Engineer: The target is Natterin-3 from Entelegynae.

Target sequence: MAYCGPTSYRPVAEWVQASNGSLPPNAIEVGYDGGDIIYVGRAHHQGDNIPGKFVPSHGSCYVAWGGEEHAYHQYEVLVAPYGVTLEWRFASGSDLPPGAIQGGSTADGEPLFIGRVNHDGAMCSGKVHPSHGVLYVPYGGQECPHDTFEVLVARTINF

Starting antibody Fv: VH: EVQLVQSGAEVKKPGASVKVSCKASGYDFTSIIIHWVRQAPGQGLEWIGGILPAIDKIKYRRKFQGRVTMTADTSTSTVYMELSSLRSEDTAVYYCTRDPPEGSSRGEDYWGQGTLVTVSS VL: DVQVTQSPSSLSASVGDRVTITCRSSQSDELEWVYRLLSWYLHKPGKAPQLLIYGASKRASGVPDRFSGSGSGTDFTLTISSLQPEDFATYYCLQSYDMRWTFGQGTKVEIK

Predicted structure:
Amino acid sequence: MAYCGPTSYRPVAEWVQASNGSLPPNAIEVGYDGGDIIYVGRAHHQGDNIPGKFVPSHGSCYVAWGGEEHAYHQYEVLVAPYGVTLEWRFASGSDLPPGAIQGGSTADGEPLFIGRVNHDGAMCSGKVHPSHGVLYVPYGGQECPHDTFEVLVARTINF
Amino acid sequence: EVQLVQSGAEVKKPGASVKVSCKASGYDFTSIIIHWVRQAPGQGLEWIGGILPAIDKIKYRRKFQGRVTMTADTSTSTVYMELSSLRSEDTAVYYCTRDPPEGSSRGEDYWGQGTLVTVSS
Amino acid sequence: DVQVTQSPSSLSASVGDRVTITCRSSQSDELEWVYRLLSWYLHKPGKAPQLLIYGASKRASGVPDRFSGSGSGTDFTLTISSLQPEDFATYYCLQSYDMRWTFGQGTKVEIK
């Protein structure tokens, strides 16, 4: 169960198990890579729980790790059933806006956030890695860093 | 196998510059941060700066800002650290190292062999 | 700016002793909510530094069980449960954040 920032305890989104290209309802869209819609996915790799990009037409969730792009046919998809507005907000380095959603963690406990960036004409999602000050996206077999990007946030609706 | 191989020892006069190279092999050079660390005789370890070659992102320790320049040549998988306006207190062994890896083993680290820079009149 | 202070700056111990080294980081108000990684390194003259502990508590590859790390936030501890002759060296904590590294001043461990 994902929770938005320290001012809210309401679940903002949830991770749904999926495989082989299955796409649950209410999946969070990242953008387009050509004719493909890219979604927010997550997979375990080497003890890390890594946000990445889910590409339904490929049957795969891709994650960046160790300089490379890794493909998984069993993965989780981030969904937002309703009642919470999720937004993409500009960020750079490790300066993250309030409400940034923790999408995973490294094996040693570092939180990983969810980011997206236009990489070579494709909107890709990946892991925001605070100790490195970058978003890493999986693309073209590689782990591709960006130091300016958008991060997925949960917007608190003030009453 | 991951290797970081540095250029050889240098003897310099005060006021000169030194440029130390660090050639990386055995991994995807461009997406992993390389740091420079030195140790002067009788002193502790001192971080100088780091570079992420793929996007030419560079951070310097404030103490060295204005005297240090780091560059990367992705075609040769080599990073360079140039320190200018040398003083006797810049005499040290200079090391390159990659940020602790997400690579094939999380607990491995790799350091260059070190480059002794001696600044003397 | 972040400062990292180790304690003690030096110590003498006998083989078989339990040794504890502490590391404390200062925090800027602007950076207090940002995650920082802490590592421990061993350094001997004439050799490159060697990673002992990463992520505050995880042992690096090939590091013996007698080394352990603990702590969180701003206060961290390296423990050597039974000091061996090869363990006399200088030990450094390292804090990393936003591509920046900050070493503690070091703790020299001498065998007596």

Analyst: All structures and binding effects here are computed rather than measured.

Engineer: Numbering each chain sequentially, with H: and L: for the antibody's heavy and light chains, H:Asp28 in CDR-H1 grazes the target's Gly67 and Gln142. What's the binding verdict on H:Asp28Thr?

Analyst: Favorable: stronger predicted binding, so this variant becomes the reference, the design we build on and compare against. Threonine rests against Gly67, and H:Leu52 gains contact with the target's Val134. Removing a negative charge near the target's Glu68 probably helps.

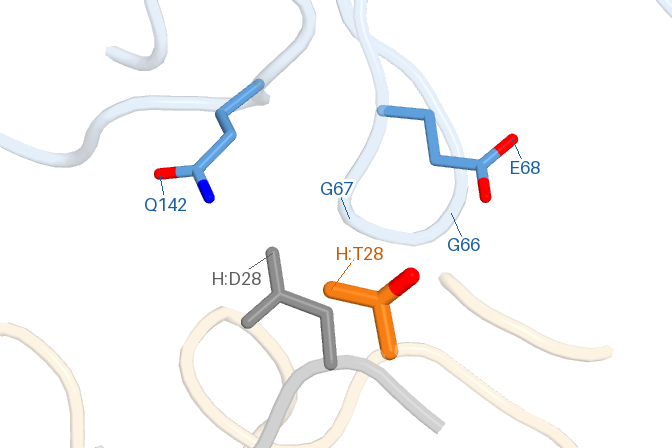
H:Asp28Thr, with the old side chain gray, the new one orange, and target residues including Gly67, Glu68 and Gln142 blue. Only one of the repeated predictions is pictured each time, with dashes for its possible hydrogen bonds; the text counts only contacts that most of the models share.

Engineer: In CDR-H3, H:Asp99 brushes the target's His132. H:Glu102 contacts that histidine, hydrogen-bonds to Gly66's backbone and forms a salt bridge with Lys127, close to Glu143. Tighter or looser after H:Asp99His with H:Glu102Leu?

Analyst: Far looser, by prediction, so the reference stays. No reliable pose emerges, leaving the new contacts unknown. Losing both acids may upset the loop's polar fit, but neither replacement can be blamed alone.

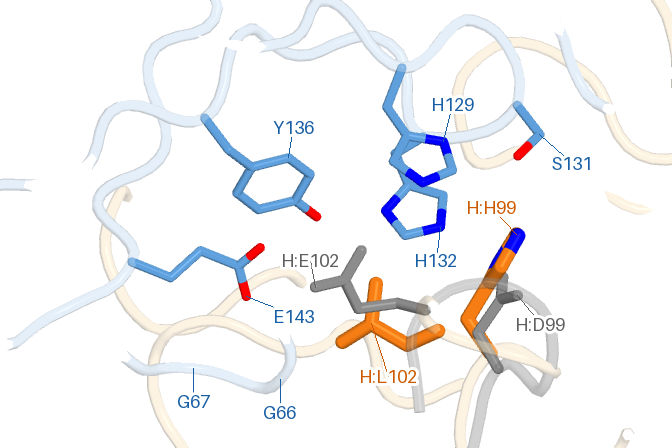
H:Asp99His and H:Glu102Leu near the target's Gly66, His132 and Glu143.

Engineer: The framework residue L:Tyr54 lies against the target's Asp108. In the model, does L:Tyr54His tighten or loosen the complex?

Analyst: It tightens the modelled complex and is kept. Histidine hydrogen-bonds to Asp108, which likely suits a carboxylate better than simple packing, although L:Asp98 loses a hydrogen bond to the target's Ser94.

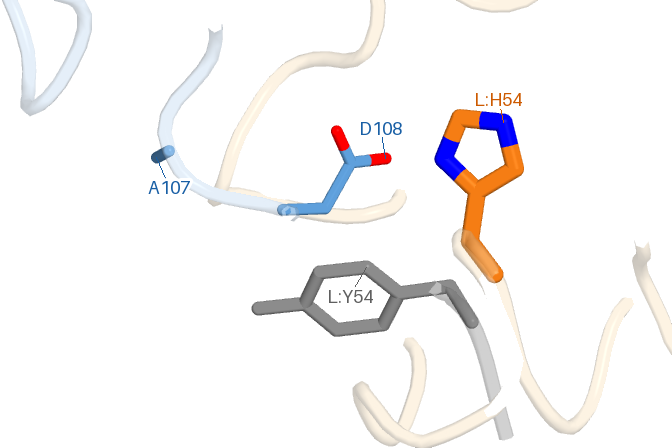
L:Tyr54His beside the target's Ala107 and Asp108.

Engineer: L:Asp98 in CDR-L3 sits against the target's Ser94, hydrogen-bonding to its backbone and to that of Pro130. Predict the outcome of L:Asp98Val on complex formation.

Analyst: It is predicted to be disfavored, so aspartate stays. Valine keeps the Ser94 packing and the main-chain bond to Pro130, but its side chain cannot hydrogen-bond, which probably explains the loss. L:Tyr97 also slips off Ser94.

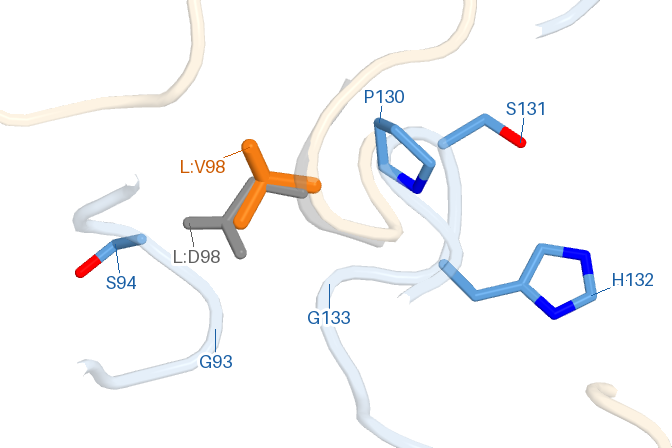
L:Asp98Val with the target's Ser94, Pro130 and Ser131.

Engineer: L:Leu37 in CDR-L1 leans on the target's Ser131, which L:Ser96 in CDR-L3 just reaches. What happens to binding with L:Leu37His and L:Ser96Leu?

Analyst: Predicted binding stays level, and neither is kept. Histidine skims the target's Glu110, while the new leucine finds no lasting partner. L:Asp98 gains hydrogen bonds to Ser94 and Ser131, perhaps offsetting the lost contacts of H:Glu102 with Gly66's backbone and L:Tyr35 with Glu110.

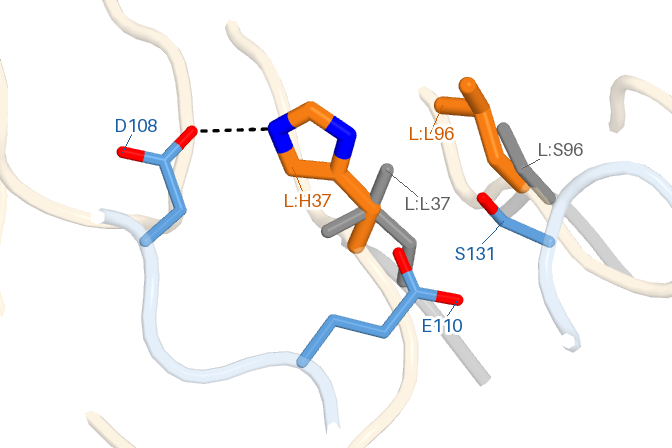
L:Leu37His and L:Ser96Leu near the target's Asp108, Glu110 and Ser131.

Engineer: What's the verdict on L:Leu37Ser alone, changing that same neighbor of the target's Ser131?

Analyst: Indifferent: no real predicted change, so the reference holds. Serine only grazes the target's Asp108, while contacts elsewhere come and go. The leucine's packing appears dispensable.

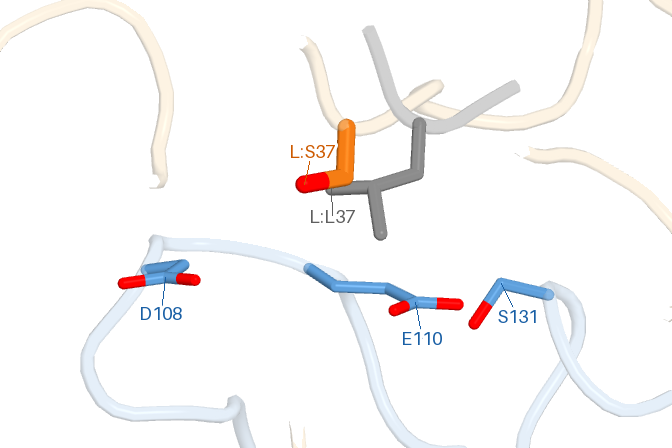
L:Leu37Ser with the target's Asp108, Glu110 and Ser131.

Engineer: H:Glu102 meets the target's Trp65, Gly66 and Lys127, and L:Trp33 in CDR-L1 covers the target's Leu96. Tighter or looser after H:Glu102Asn with L:Trp33Phe?

Analyst: Neither, really, in the prediction, and the pair is set aside. Both new side chains make only glancing contacts. Losing the Lys127 salt bridge may be balanced by less repulsion from the target's Glu143, though the paired replacement clouds that reading.

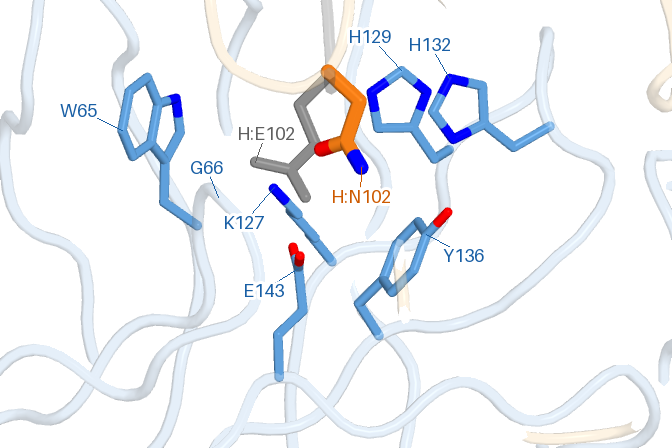
H:Glu102Asn among the target's Gly66, Lys127 and Glu143.

Engineer: L:Met99 in CDR-L3 bonds backbone to backbone with the target's Ser131. Does L:Met99His tighten or loosen the modelled complex?

Analyst: It loosens the modelled complex, so methionine stays. The backbone bond survives and L:Asp98 even gains a hydrogen bond to the target's Ser94, so the contacts don't explain the decline.

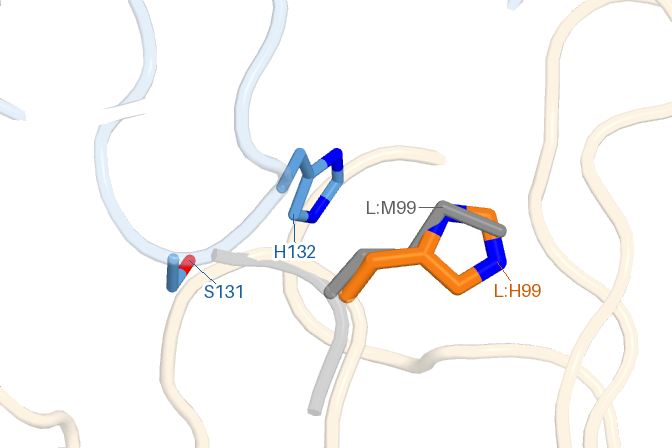
L:Met99His beside the target's Ser131 and His132.

Engineer: In CDR-H3, H:Pro101 has no consistent partner, while H:Glu102 still engages the target's Trp65, Gly66 and Lys127. Predict the outcome of H:Pro101Arg with H:Glu102Asp.

Analyst: Complex formation is predicted to be favored, and both enter the reference. Arginine forms a salt bridge with the target's Glu110, and its backbone bonds to His129. Aspartate gives up packing but keeps the Gly66 and Lys127 bonds, still near Glu143. H:Ser31 gains a bond to Glu143's backbone, and L:Met99 meets His132. The added charge pairing plausibly helps, but neither replacement is tested alone.

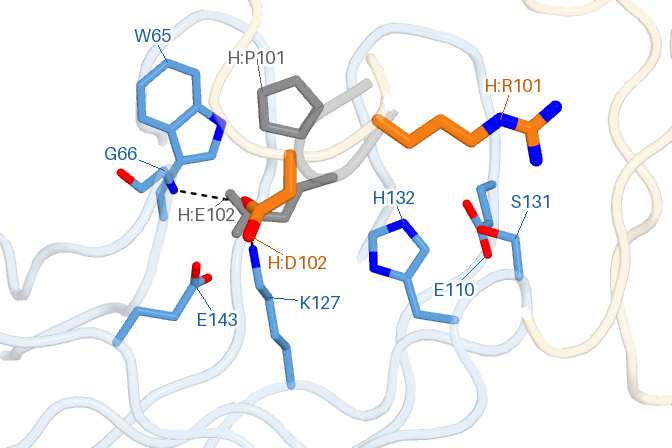
H:Pro101Arg and H:Glu102Asp with the target's Gly66, Glu110, Lys127 and Glu143.

Engineer: H:Ser105 in CDR-H3 hydrogen-bonds to the target's Gln46, and L:Tyr97 in CDR-L3 rests on its Ser94. What happens with H:Ser105Pro and L:Tyr97Phe?

Analyst: Binding is expected to improve, and both carry forward. Proline trades the hydrogen bond for packing against Gln46 and Trp65, while phenylalanine stays on Ser94. Proline might also steady the loop, though this variant cannot divide the credit.

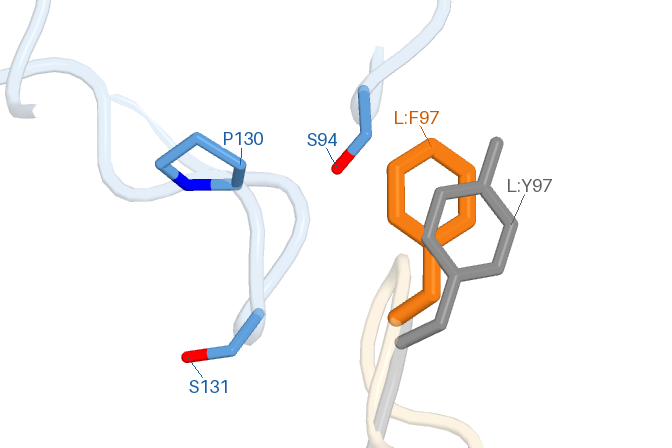
L:Tyr97Phe near the target's Ser94, Pro130 and Ser131.

Engineer: H:Gly103 in CDR-H3 lightly touches the target's Trp65 and Gly66. What's the verdict on H:Gly103Asn?

Analyst: Unfavorable: weaker predicted binding, so glycine remains. Asparagine adds no firmer contact, and H:Arg101 loses its bonds to the target's Glu110 and His129. The loop may need glycine's small size or backbone freedom.

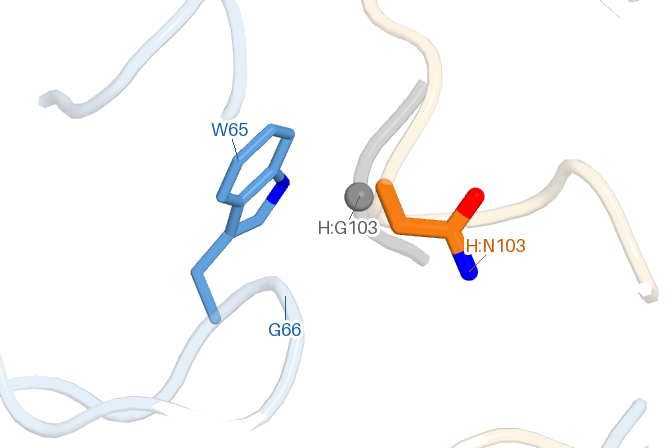
H:Gly103Asn beside the target's Trp65 and Gly66.

Engineer: H:Lys57 in CDR-H2 bonds to the target's Gly133 backbone and lies along Asp147. L:Gly55 in CDR-L2 skims the target's Asp108. Tighter or looser after H:Lys57Arg with L:Gly55Glu?

Analyst: Looser, as modelled, and both are dropped. Arginine keeps the lysine's contacts and adds a salt bridge to Asp147, while glutamate presses against Asp108 and Gly109. Placing acid against acid may outweigh the new bridge, although the effects aren't separated.

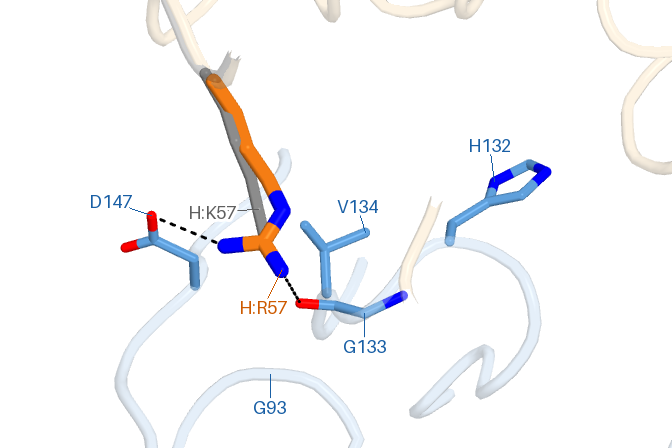
H:Lys57Arg with the target's Gly133, Val134 and Asp147.

Engineer: H:Thr28 now contacts the target's Gly67 and hydrogen-bonds to Glu68. Does H:Thr28Arg tighten or loosen the complex?

Analyst: Neither; the modelled complex is about as stable, and threonine stays. Arginine keeps the Gly67 contact but makes no salt bridge with Glu68, so its charge seems to add little.

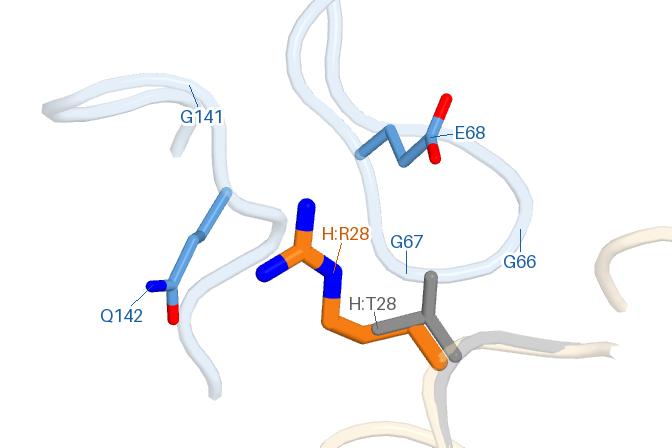
H:Thr28Arg near the target's Gly67, Glu68 and Gln142.

Engineer: L:Lys58 in CDR-L2 lies against the target's Asp108. Predict the outcome of L:Lys58Phe.

Analyst: Complex formation is predicted to be favored, making this the reference. Phenylalanine also rests on Asp108, and the backbone of L:Gly55 gains a hydrogen bond to that aspartate. The lysine had no salt bridge to lose, and the ring may seat the loop better.

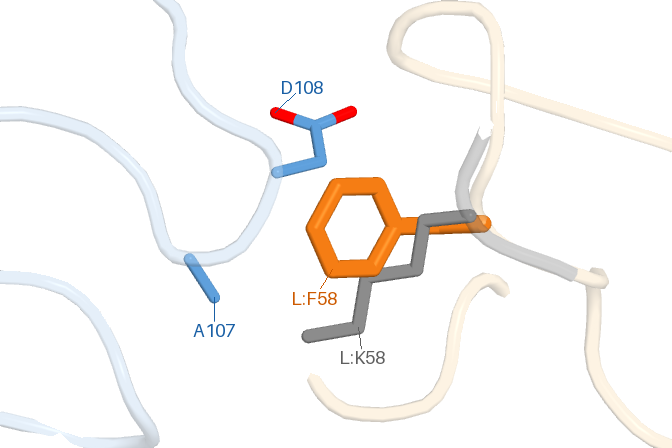
L:Lys58Phe beside the target's Ala107 and Asp108.

Engineer: L:Phe97 sits on the target's Ser94. What happens when the binder carries the reversal, L:Phe97Tyr?

Analyst: Predicted binding stays level, so phenylalanine remains. Tyrosine adds a hydrogen bond to Ser94's backbone without evident benefit. This suggests H:Ser105Pro supplies most of the earlier paired gain.

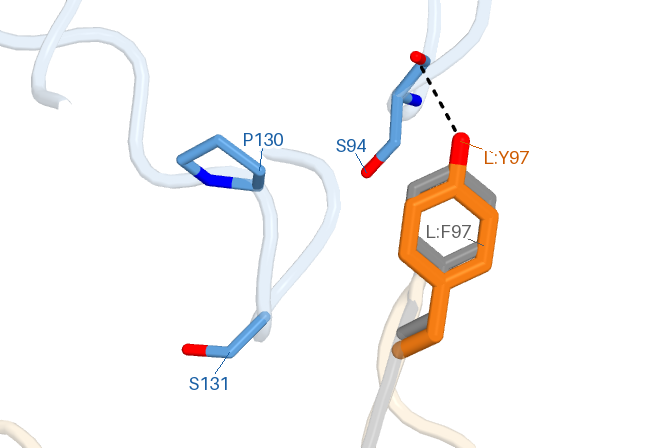
L:Phe97Tyr with the target's Ser94, Pro130 and Ser131.

Engineer: H:Ala54 in CDR-H2 contacts the target's Pro145, and H:Gly103 still brushes Trp65 and Gly66. What's the verdict on H:Ala54Leu with H:Gly103Glu?

Analyst: Unfavorable: much weaker predicted binding, so neither is kept. Leucine stays on Pro145 and glutamate scarcely reaches Trp65. L:Tyr35 gains contact with the target's Pro111, but H:Thr28 loses its Glu68 bond and H:Ser31 loses its hold on Glu143. Extra bulk at either site may displace CDR-H1.

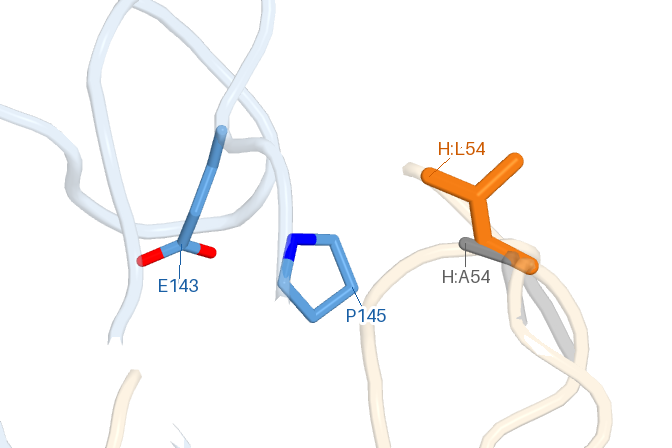
H:Ala54Leu near the target's Glu143 and Pro145.

Engineer: In the reference, H:Thr28 touches the target's Gly67 and bonds to Glu68. Tighter or looser after H:Thr28Asn?

Analyst: Neither, really, by prediction, so threonine stays. Asparagine keeps the packing and exchanges the Glu68 bond for bonds to Gly67's backbone and Gln142. Since threonine, arginine and asparagine fare alike, avoiding aspartate's charge seems to be what matters.

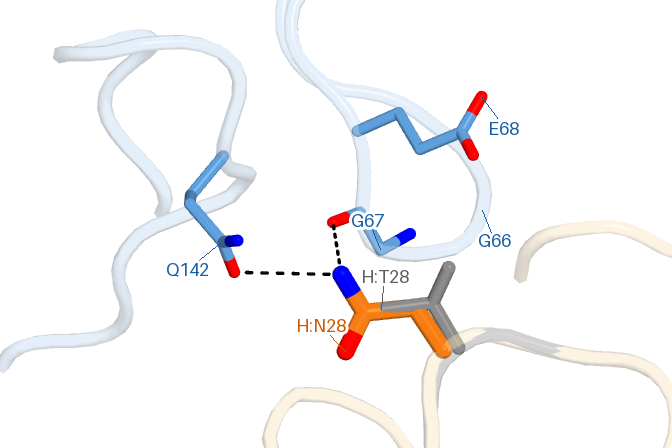
H:Thr28Asn with the target's Gly67, Glu68 and Gln142.

Engineer: Which variant ranks best overall?

Analyst: The one carrying H:Asp28Thr, H:Pro101Arg, H:Glu102Asp, H:Ser105Pro, L:Tyr54His, L:Lys58Phe and L:Tyr97Phe. Its predicted binding is far better than the starting design's, with a confidently modelled interface.

Its sequence: VH: EVQLVQSGAEVKKPGASVKVSCKASGYTFTSIIIHWVRQAPGQGLEWIGGILPAIDKIKYRRKFQGRVTMTADTSTSTVYMELSSLRSEDTAVYYCTRDPRDGSPRGEDYWGQGTLVTVSS VL: DVQVTQSPSSLSASVGDRVTITCRSSQSDELEWVYRLLSWYLHKPGKAPQLLIHGASFRASGVPDRFSGSGSGTDFTLTISSLQPEDFATYYCLQSFDMRWTFGQGTKVEIK

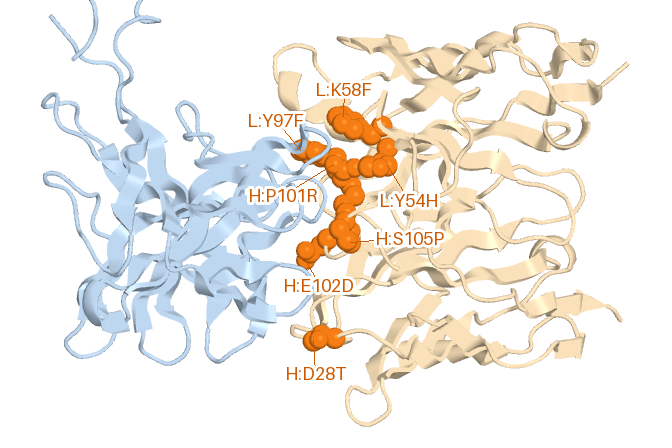
The whole final complex, with the target pale blue, the binder pale orange and side chains that differ from the start as orange spheres.

Engineer: What does this target want from a binder?

Analyst: The predictions favor surrounding the target's acidic Asp108 and Glu110 with a positive charge at H:101, hydrogen-bond donors from L:His54 and the L:Gly55 backbone, and an aromatic ring at L:58. In CDR-H3, the best variant has H:Asp99 bonding to the target's His132, H:Asp102 pairing with Lys127, and H:Pro105 against Gln46 and Trp65. Nonpolar H:Leu52, H:Ala54 and H:Ile55 cover the target's Pro145, while CDR-L3 holds Ser94, Pro130 and Ser131, preferring aspartate to valine at L:98 and methionine to histidine at L:99.

L:37 appears tolerant, and L:97 accepts phenylalanine or tyrosine. The predictions argue against aspartate at H:28 and against replacing H:Gly103. With less certainty, because the replacements come in pairs, they also discourage an acid at L:55 and removing both acids at H:99 and H:102.